Interviewer: A phenylalanine in a loop of the target, a WG repeat protein from Sphingobacteriaceae, touches both helices of a 70-residue minibinder.

The target sequence is: MNENQFVFSNGYTLTFDHPVGQHLIVDDVIIIRLTIPPKEKYDQNVFAFSTSGDFLWRIPRVPLFYEGDDCPYIGLDNHKNGHITLFNWCDTAVIVDAQTGQIIDKYNSK

The starting binder is: QSDKNTIVELTVKLDKDGKITEVTGVEDETFKENLLAYTKEISFRYKASEGVKPEKVWRIPYAIYLRFLQ

Structure prediction before any mutation:
């Protein structure tokens, strides 16, 4: 079993360049967050796919409350109304629409 | 006839490493460039039973397609 892999129920497999740290399923969308080492500049480490493995969206770059060095996301959580909350290493929480990856809101998570 | 809830159907061709080498079914070059850029860190491995051609049909909502045009 490869930590960098995600296997869909239909048998399709994705291999990422970093380990899969977490995933959520929201209304038939699978959101996958990669685990990024703390000092690595990799701020777009969240991807979304259909349950059949079709690529849907990747988290866009989001201006942070602090000048960032491409800070990775370190947590995902369900939010209401089909949204998810993404927690950034640099103390920014981002709320996105799970279906489209559109940024709904952000706030200081510190 | 059709509206903005339409599904966009496209085909991705994959190399032996599971990397996208060509996108067809969509004509917009900005869309293709953005799709490749967003997925460059991913190796796509589909079942061997589909291995007659190293390609897959993706079905994405029109709203997602529009995001790639930006």
């Amino acid at each position: 079993m490869n930590e960098n892999q995600f296997v869909f129920s239909n048998g399709y497999t994705l291999t990422f360049d970093h380990p899969v740290g977490q995933h959520l399923i929201v209304d038939d969308v699978i959101i996958i967050r990669l685990t990024i080492p703390p000092k690595e500049k990799y701020d777009q480490n969240v991807f979304a796919f259909s349950t059949s493995g079709d690529f849907l969206w990747r988290i866009p770059r989001v201006p942070l409350f602090y000048e960032g060095d491409d800070c990775p996301y370190i947590g995902l959580d369900n939010h209401k109304n089909g949204h998810i909350t993404l927690f950034n290493w640099c103390d920014t929480a981002v709320i996105v629409d799970a279906q489209t990856g559109q940024i709904i809101d952000k706030y200081n998570s510190k | 006839q059709s509206d903005k809830n339409t599904i966009v159907e496209l085909t991705v061709k994959l190399d032996k490493d599971g990397k996208i080498t060509e996108v067809t079914g969509v004509e917009d070059e900005t869309f293709k460039e953005n799709l490749l850029a967003y997925t460059k860190e991913i190796s796509f491995r589909y079942k061997a039973s589909e291995g007659v051609k190293p390609e897959k049909v993706w079905r994405i909502p029109y709203a997602i397609y529009l995001r790639f045009l930006q």

What surrounds that ring?

Designer: It is target F55, and binder L35, Y38, T39, W58 and F68 gather around it. Nearby, the binder's third strand pairs with the backbone of target T13 and T15. All structures and binding effects here are computed predictions, not experimental observations.

Interviewer: Each variant modifies the best binder so far, the template. What comes of Y to R at position 46, R to L at 67 and F to M at 68?

Designer: The calculation has no preference, so the template stays. Binder R46 still meets target Y12, and M68 still meets target F55. L67 trades a hydrogen bond to the target's T100 backbone for packing against T100 and Q102.

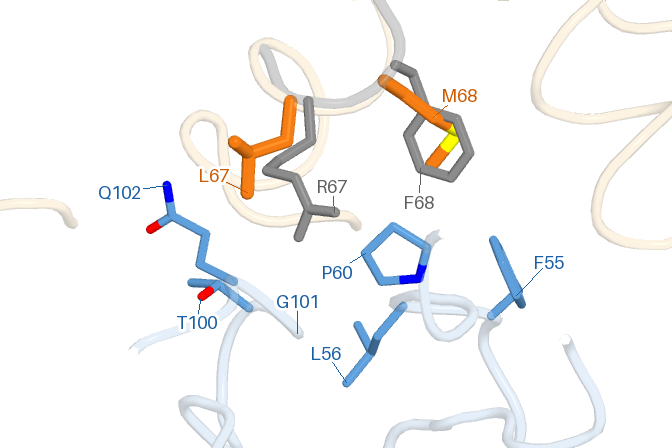
R to L at 67 and F to M at 68 near target F55, T100 and Q102, with old side chains gray, new ones orange and target residues blue. In every panel, a dashed line is a polar contact in that particular model; the text goes by what most predictions agree on, which may be fewer bonds.

Interviewer: And T to W at position 39, in the first helix?

Designer: It is disfavored. Threonine rests against target F55, while the variant has no reliable placement. The bulky indole may crowd that ring.

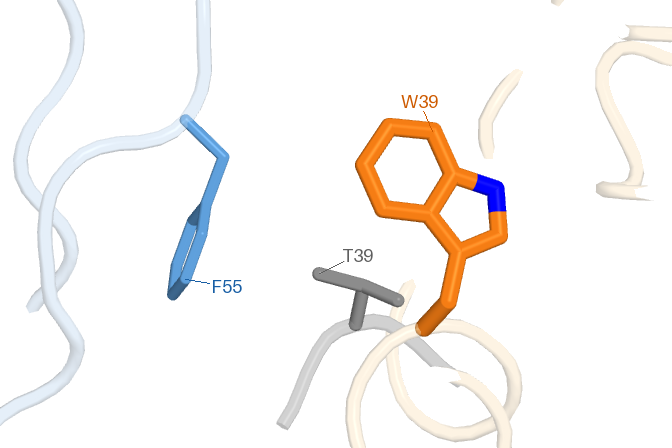
T to W at 39, beside target F55.

Interviewer: What about E to K at position 41, E to D at 50 and F to Q at 68?

Designer: The calculation strongly disfavors them and cannot place the binder with confidence. Binder E41 forms a salt bridge with target R58, which lysine would probably repel. But the aromatic contact from binder F68 to target F55 goes too, so blame cannot be assigned. Position 50 has no steady contact to lose.

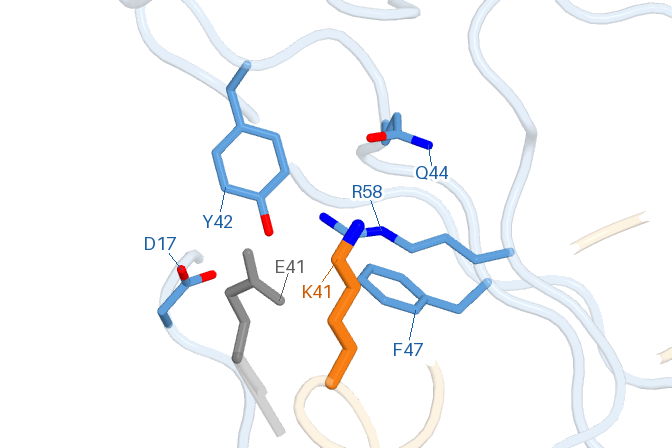
E to K at 41, overlaid on the template pose near target D17 and R58.

Interviewer: F to N at position 44, Y to V at 46 and V to N at 57?

Designer: Strongly disfavored, with an uncertain pose. In the template, F44 lies against target L14 and Y46 against target Y12, while V57 only grazes target D54. Losing both rings plausibly strips nonpolar cover from the target strand.

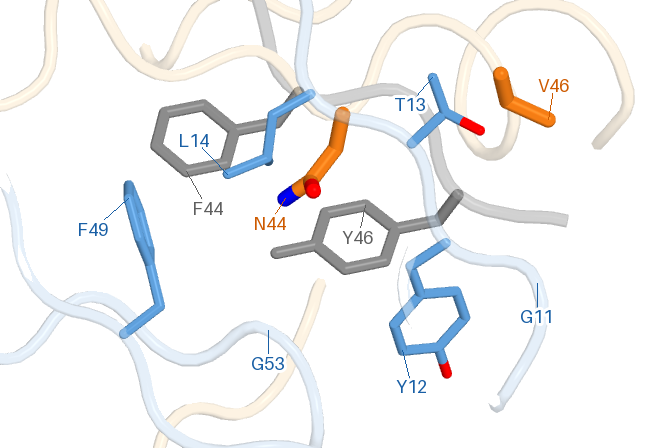
F to N at 44 and Y to V at 46, overlaid on the template pose near target Y12 and L14.

Interviewer: How does R to S at position 45 fare?

Designer: It is favored by the calculation and becomes the template. This third-strand residue keeps its backbone hydrogen bond with target T13 and now also packs against it. A small side chain may let the paired strands settle together.

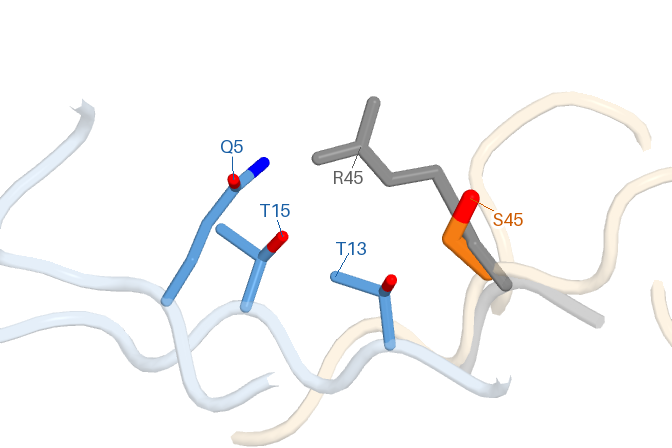
R to S at 45, near target T13 and T15.

Interviewer: And E to M at position 41?

Designer: That is heavily disfavored, leaving no dependable pose. Glutamate in this loop shares a backbone hydrogen bond with target D17 and bridges to target R58. Methionine has similar reach but no charge, which suggests the carboxylate matters.

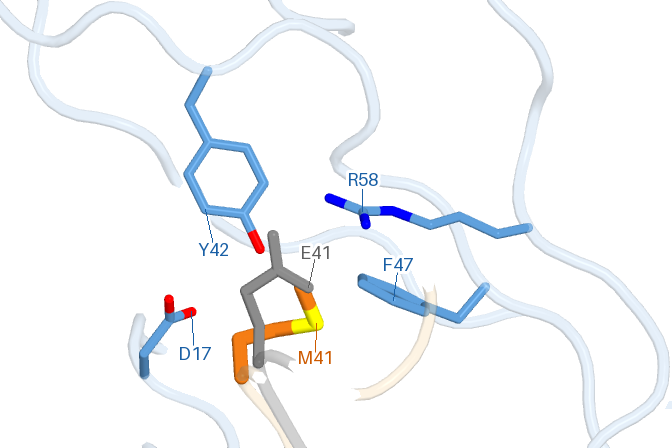
E to M at 41, near target D17, Y42 and R58.

Interviewer: What about I to V at position 42, in the third strand?

Designer: The calculation rates it about level, and isoleucine stays. I42 sits among target L14, F16, F47 and F49. The shorter valine loses F49, but binder F44 picks up that contact and binder I64 reaches target W57, perhaps compensating.

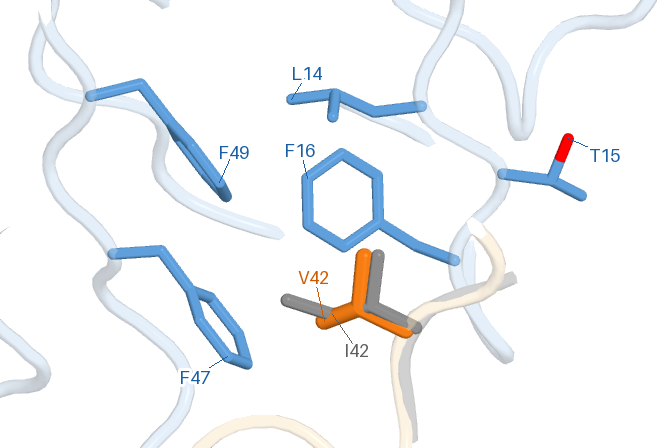
I to V at 42, among target L14, F16, F47 and F49.

Interviewer: I to Y at position 42, with K to I at 56?

Designer: The pair is strongly disfavored, and its placement is unclear. Tyrosine may be too large for the hydrophobic cluster around binder I42. In the fourth strand, binder K56 lies against target Y12 and forms a salt bridge with target D54, a bridge isoleucine cannot make. Either substitution could be responsible.

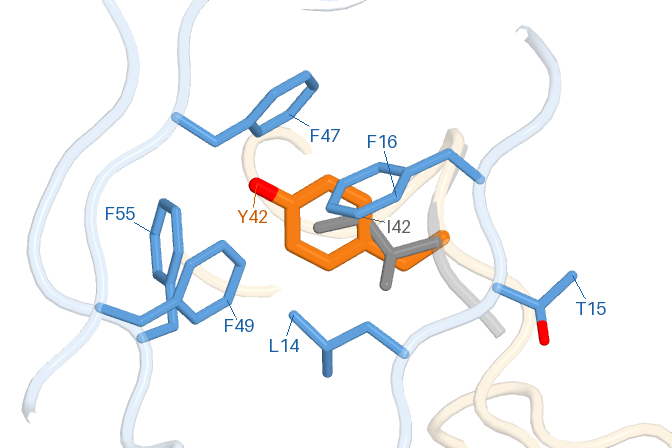
I to Y at 42, overlaid on the template pose near target F16, F47 and F49.

Interviewer: Take F to Q at position 44, K to R at 56 and I to T at 64.

Designer: The calculation disfavors these by a wide margin and finds no convincing pose. Arginine keeps the charge facing target D54, so suspicion falls more on the polar replacements for F44, against target L14, and I64, against target L56 and T100. The variant does not separate them.

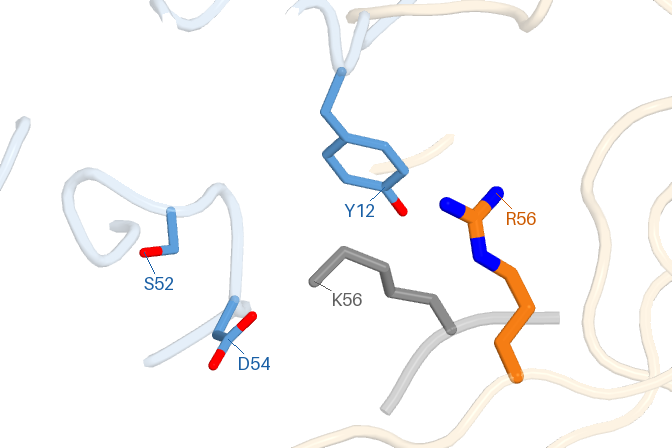
K to R at 56, overlaid on the template pose near target Y12 and D54.

Interviewer: What does I to H at position 60 do?

Designer: It is strongly disfavored, with no trustworthy pose. This fourth-strand isoleucine only brushes target F55 and L56, so its contacts explain little. A polar ring might disturb the binder's own packing.

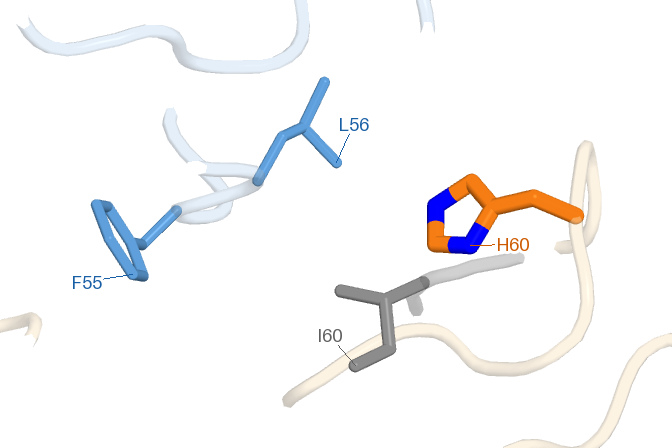
I to H at 60, overlaid on the template pose near target F55 and L56.

Interviewer: And F to Y at position 68, in the second helix?

Designer: Neither favored nor disfavored, so phenylalanine stays. The ring still touches target F55, while packing against target L56 gives way to a hydrogen bond with its backbone. Binder R67 loses a hydrogen bond to the backbone of target G101, so gains and losses may cancel.

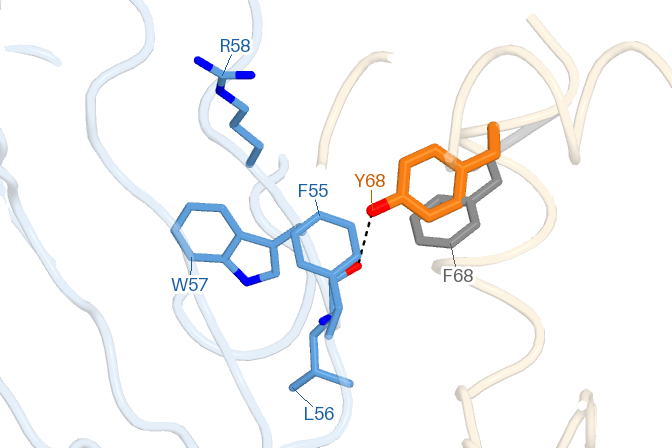
F to Y at 68, beside target F55 and L56.

Interviewer: In the same helix, I to M at position 64?

Designer: The calculation disfavors it. Isoleucine contacts target L56 and T100, whereas methionine meets target F55 in a shifted pose. Binder S43 gains hydrogen bonds to target D17 and Y42, but binder L35 and Y38 leave F55, and Y38 loses its hydrogen bond with target R58. The branched side chain seems to seat the helices better.

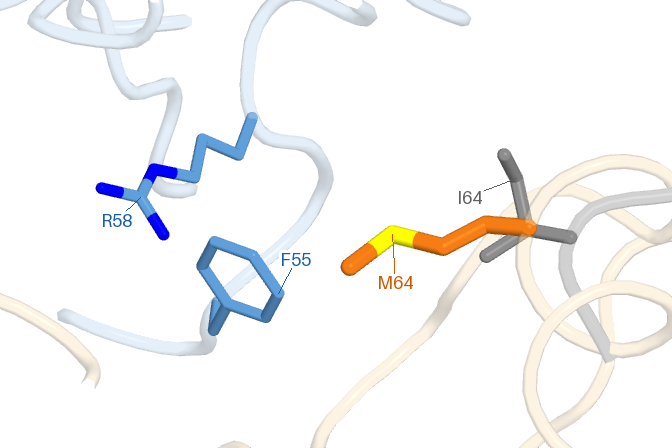
I to M at 64 near target F55 and R58, with the template overlaid on the variant's pose.

Interviewer: How about E to D at position 41 and A to S at 48?

Designer: They are favored, and both enter the template. Binder D41 keeps the salt bridge with target R58 and adds a hydrogen bond to target Y42. There are apparent costs: it loses the backbone bond with target D17 and sits near that residue's negative charge, binder K40 approaches the like-charged target R58, and binder S45 stops packing against target T13. Position 48 makes no steady contact either way, so the shorter acid is the likelier cause, though it is not isolated.

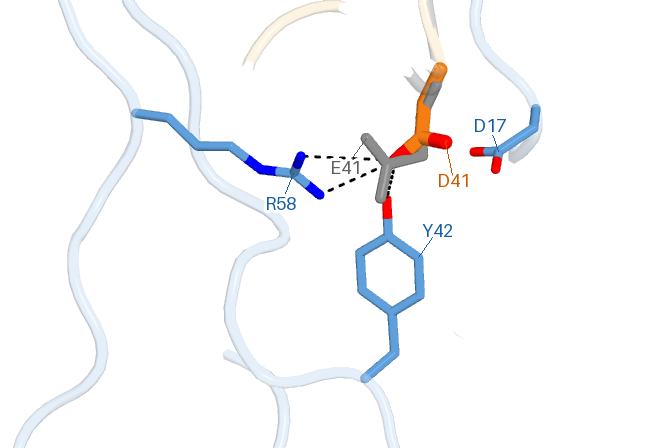
E to D at 41, near target D17, Y42 and R58.

Interviewer: I to E at position 42, with K to L at 47?

Designer: This variant is heavily disfavored and has no settled pose. Binder K47 only skims target Y12, while I42 fills the cluster of target L14, F16, F47 and F49. Burying a charge there is the more probable problem.

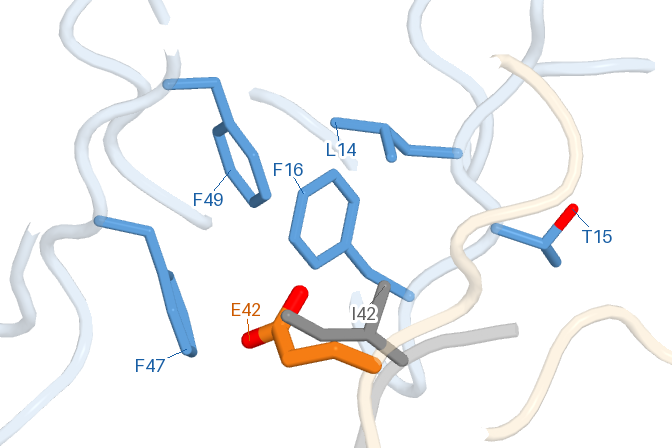
I to E at 42, overlaid on the template pose near target L14, F16 and F47.

Interviewer: What of S to R at position 43, K to P at 47 and L to I at 69?

Designer: The calculation favors the set, which becomes the template. Binder R43 keeps the backbone pairing with target T15. P47 nestles against target G11 and Y12, where lysine hardly made contact, and may stiffen its loop. Position 69 still has no steady contact, and binder I42 loses touch with target F49. Proline is a plausible contributor, but the credit belongs to the group.

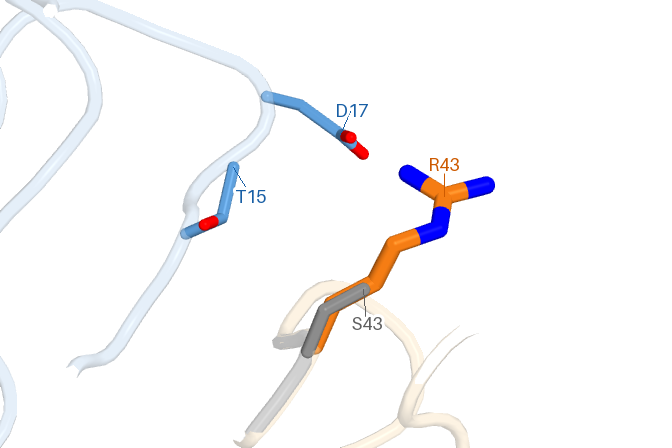
S to R at 43, near target T15 and D17.

Interviewer: And K to R at position 53?

Designer: The calculation is indifferent, so lysine stays. Both side chains are positive, and from this loop both just graze target Y12.

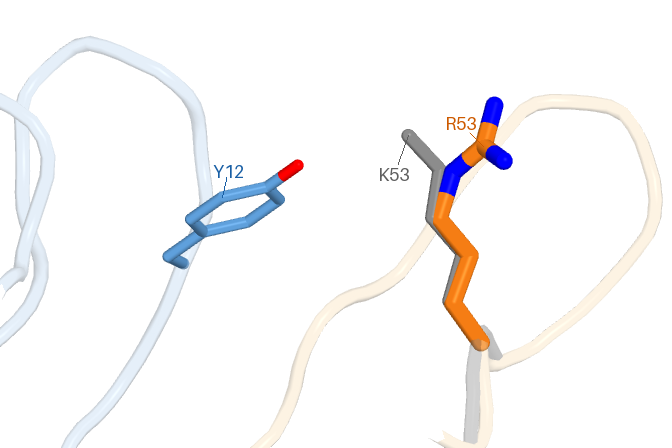
K to R at 53, near target Y12.

Interviewer: V to P at position 52?

Designer: It is strongly disfavored. Neither residue steadily touches the target, so contacts do not explain it. Proline may restrict this loop to an unsuitable shape.

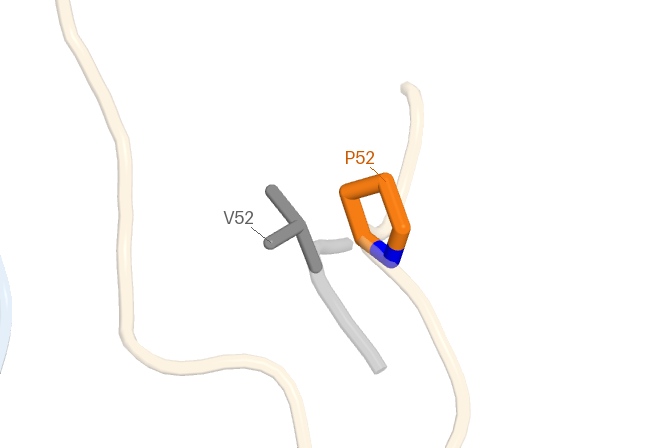
V to P at 52, with no target residue close enough to draw.

Interviewer: Which design comes out best overall?

Designer: The one carrying D41, R43, S45, P47, S48 and I69. The calculation strongly favors it over the start, and its predicted interface is confident.

Its sequence is: QSDKNTIVELTVKLDKDGKITEVTGVEDETFKENLLAYTKDIRFSYPSSEGVKPEKVWRIPYAIYLRFIQ

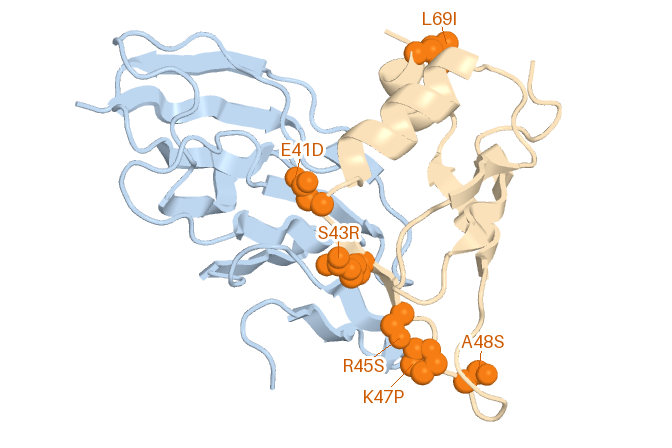
The final complex, with the target pale blue, the binder pale orange and side chains that differ from the start as orange spheres.

Interviewer: So what does this target want from a binder?

Designer: The predictions favor a strand paired with target T13 and T15, with serine preferred to arginine at binder position 45. Position 42 suits a branched hydrophobic residue, isoleucine or valine, against target L14, F16 and F47, while binder F44 covers target L14 and F49. Position 41 calls for an acid facing target R58, and the best design uses aspartate, which also reaches target Y42.

That design also sets P47 against target G11 and Y12, pairs K56 with target D54, and surrounds target F55 with L35, Y38, T39, W58 and F68, the last tolerating tyrosine. Isoleucine is preferred at binder positions 60 and 64. The predictions argue against tryptophan at 39, losing the acid at 41 and proline at 52. With less certainty, because those substitutions come in groups, they also argue against a large or charged residue at 42 and a polar one at 44.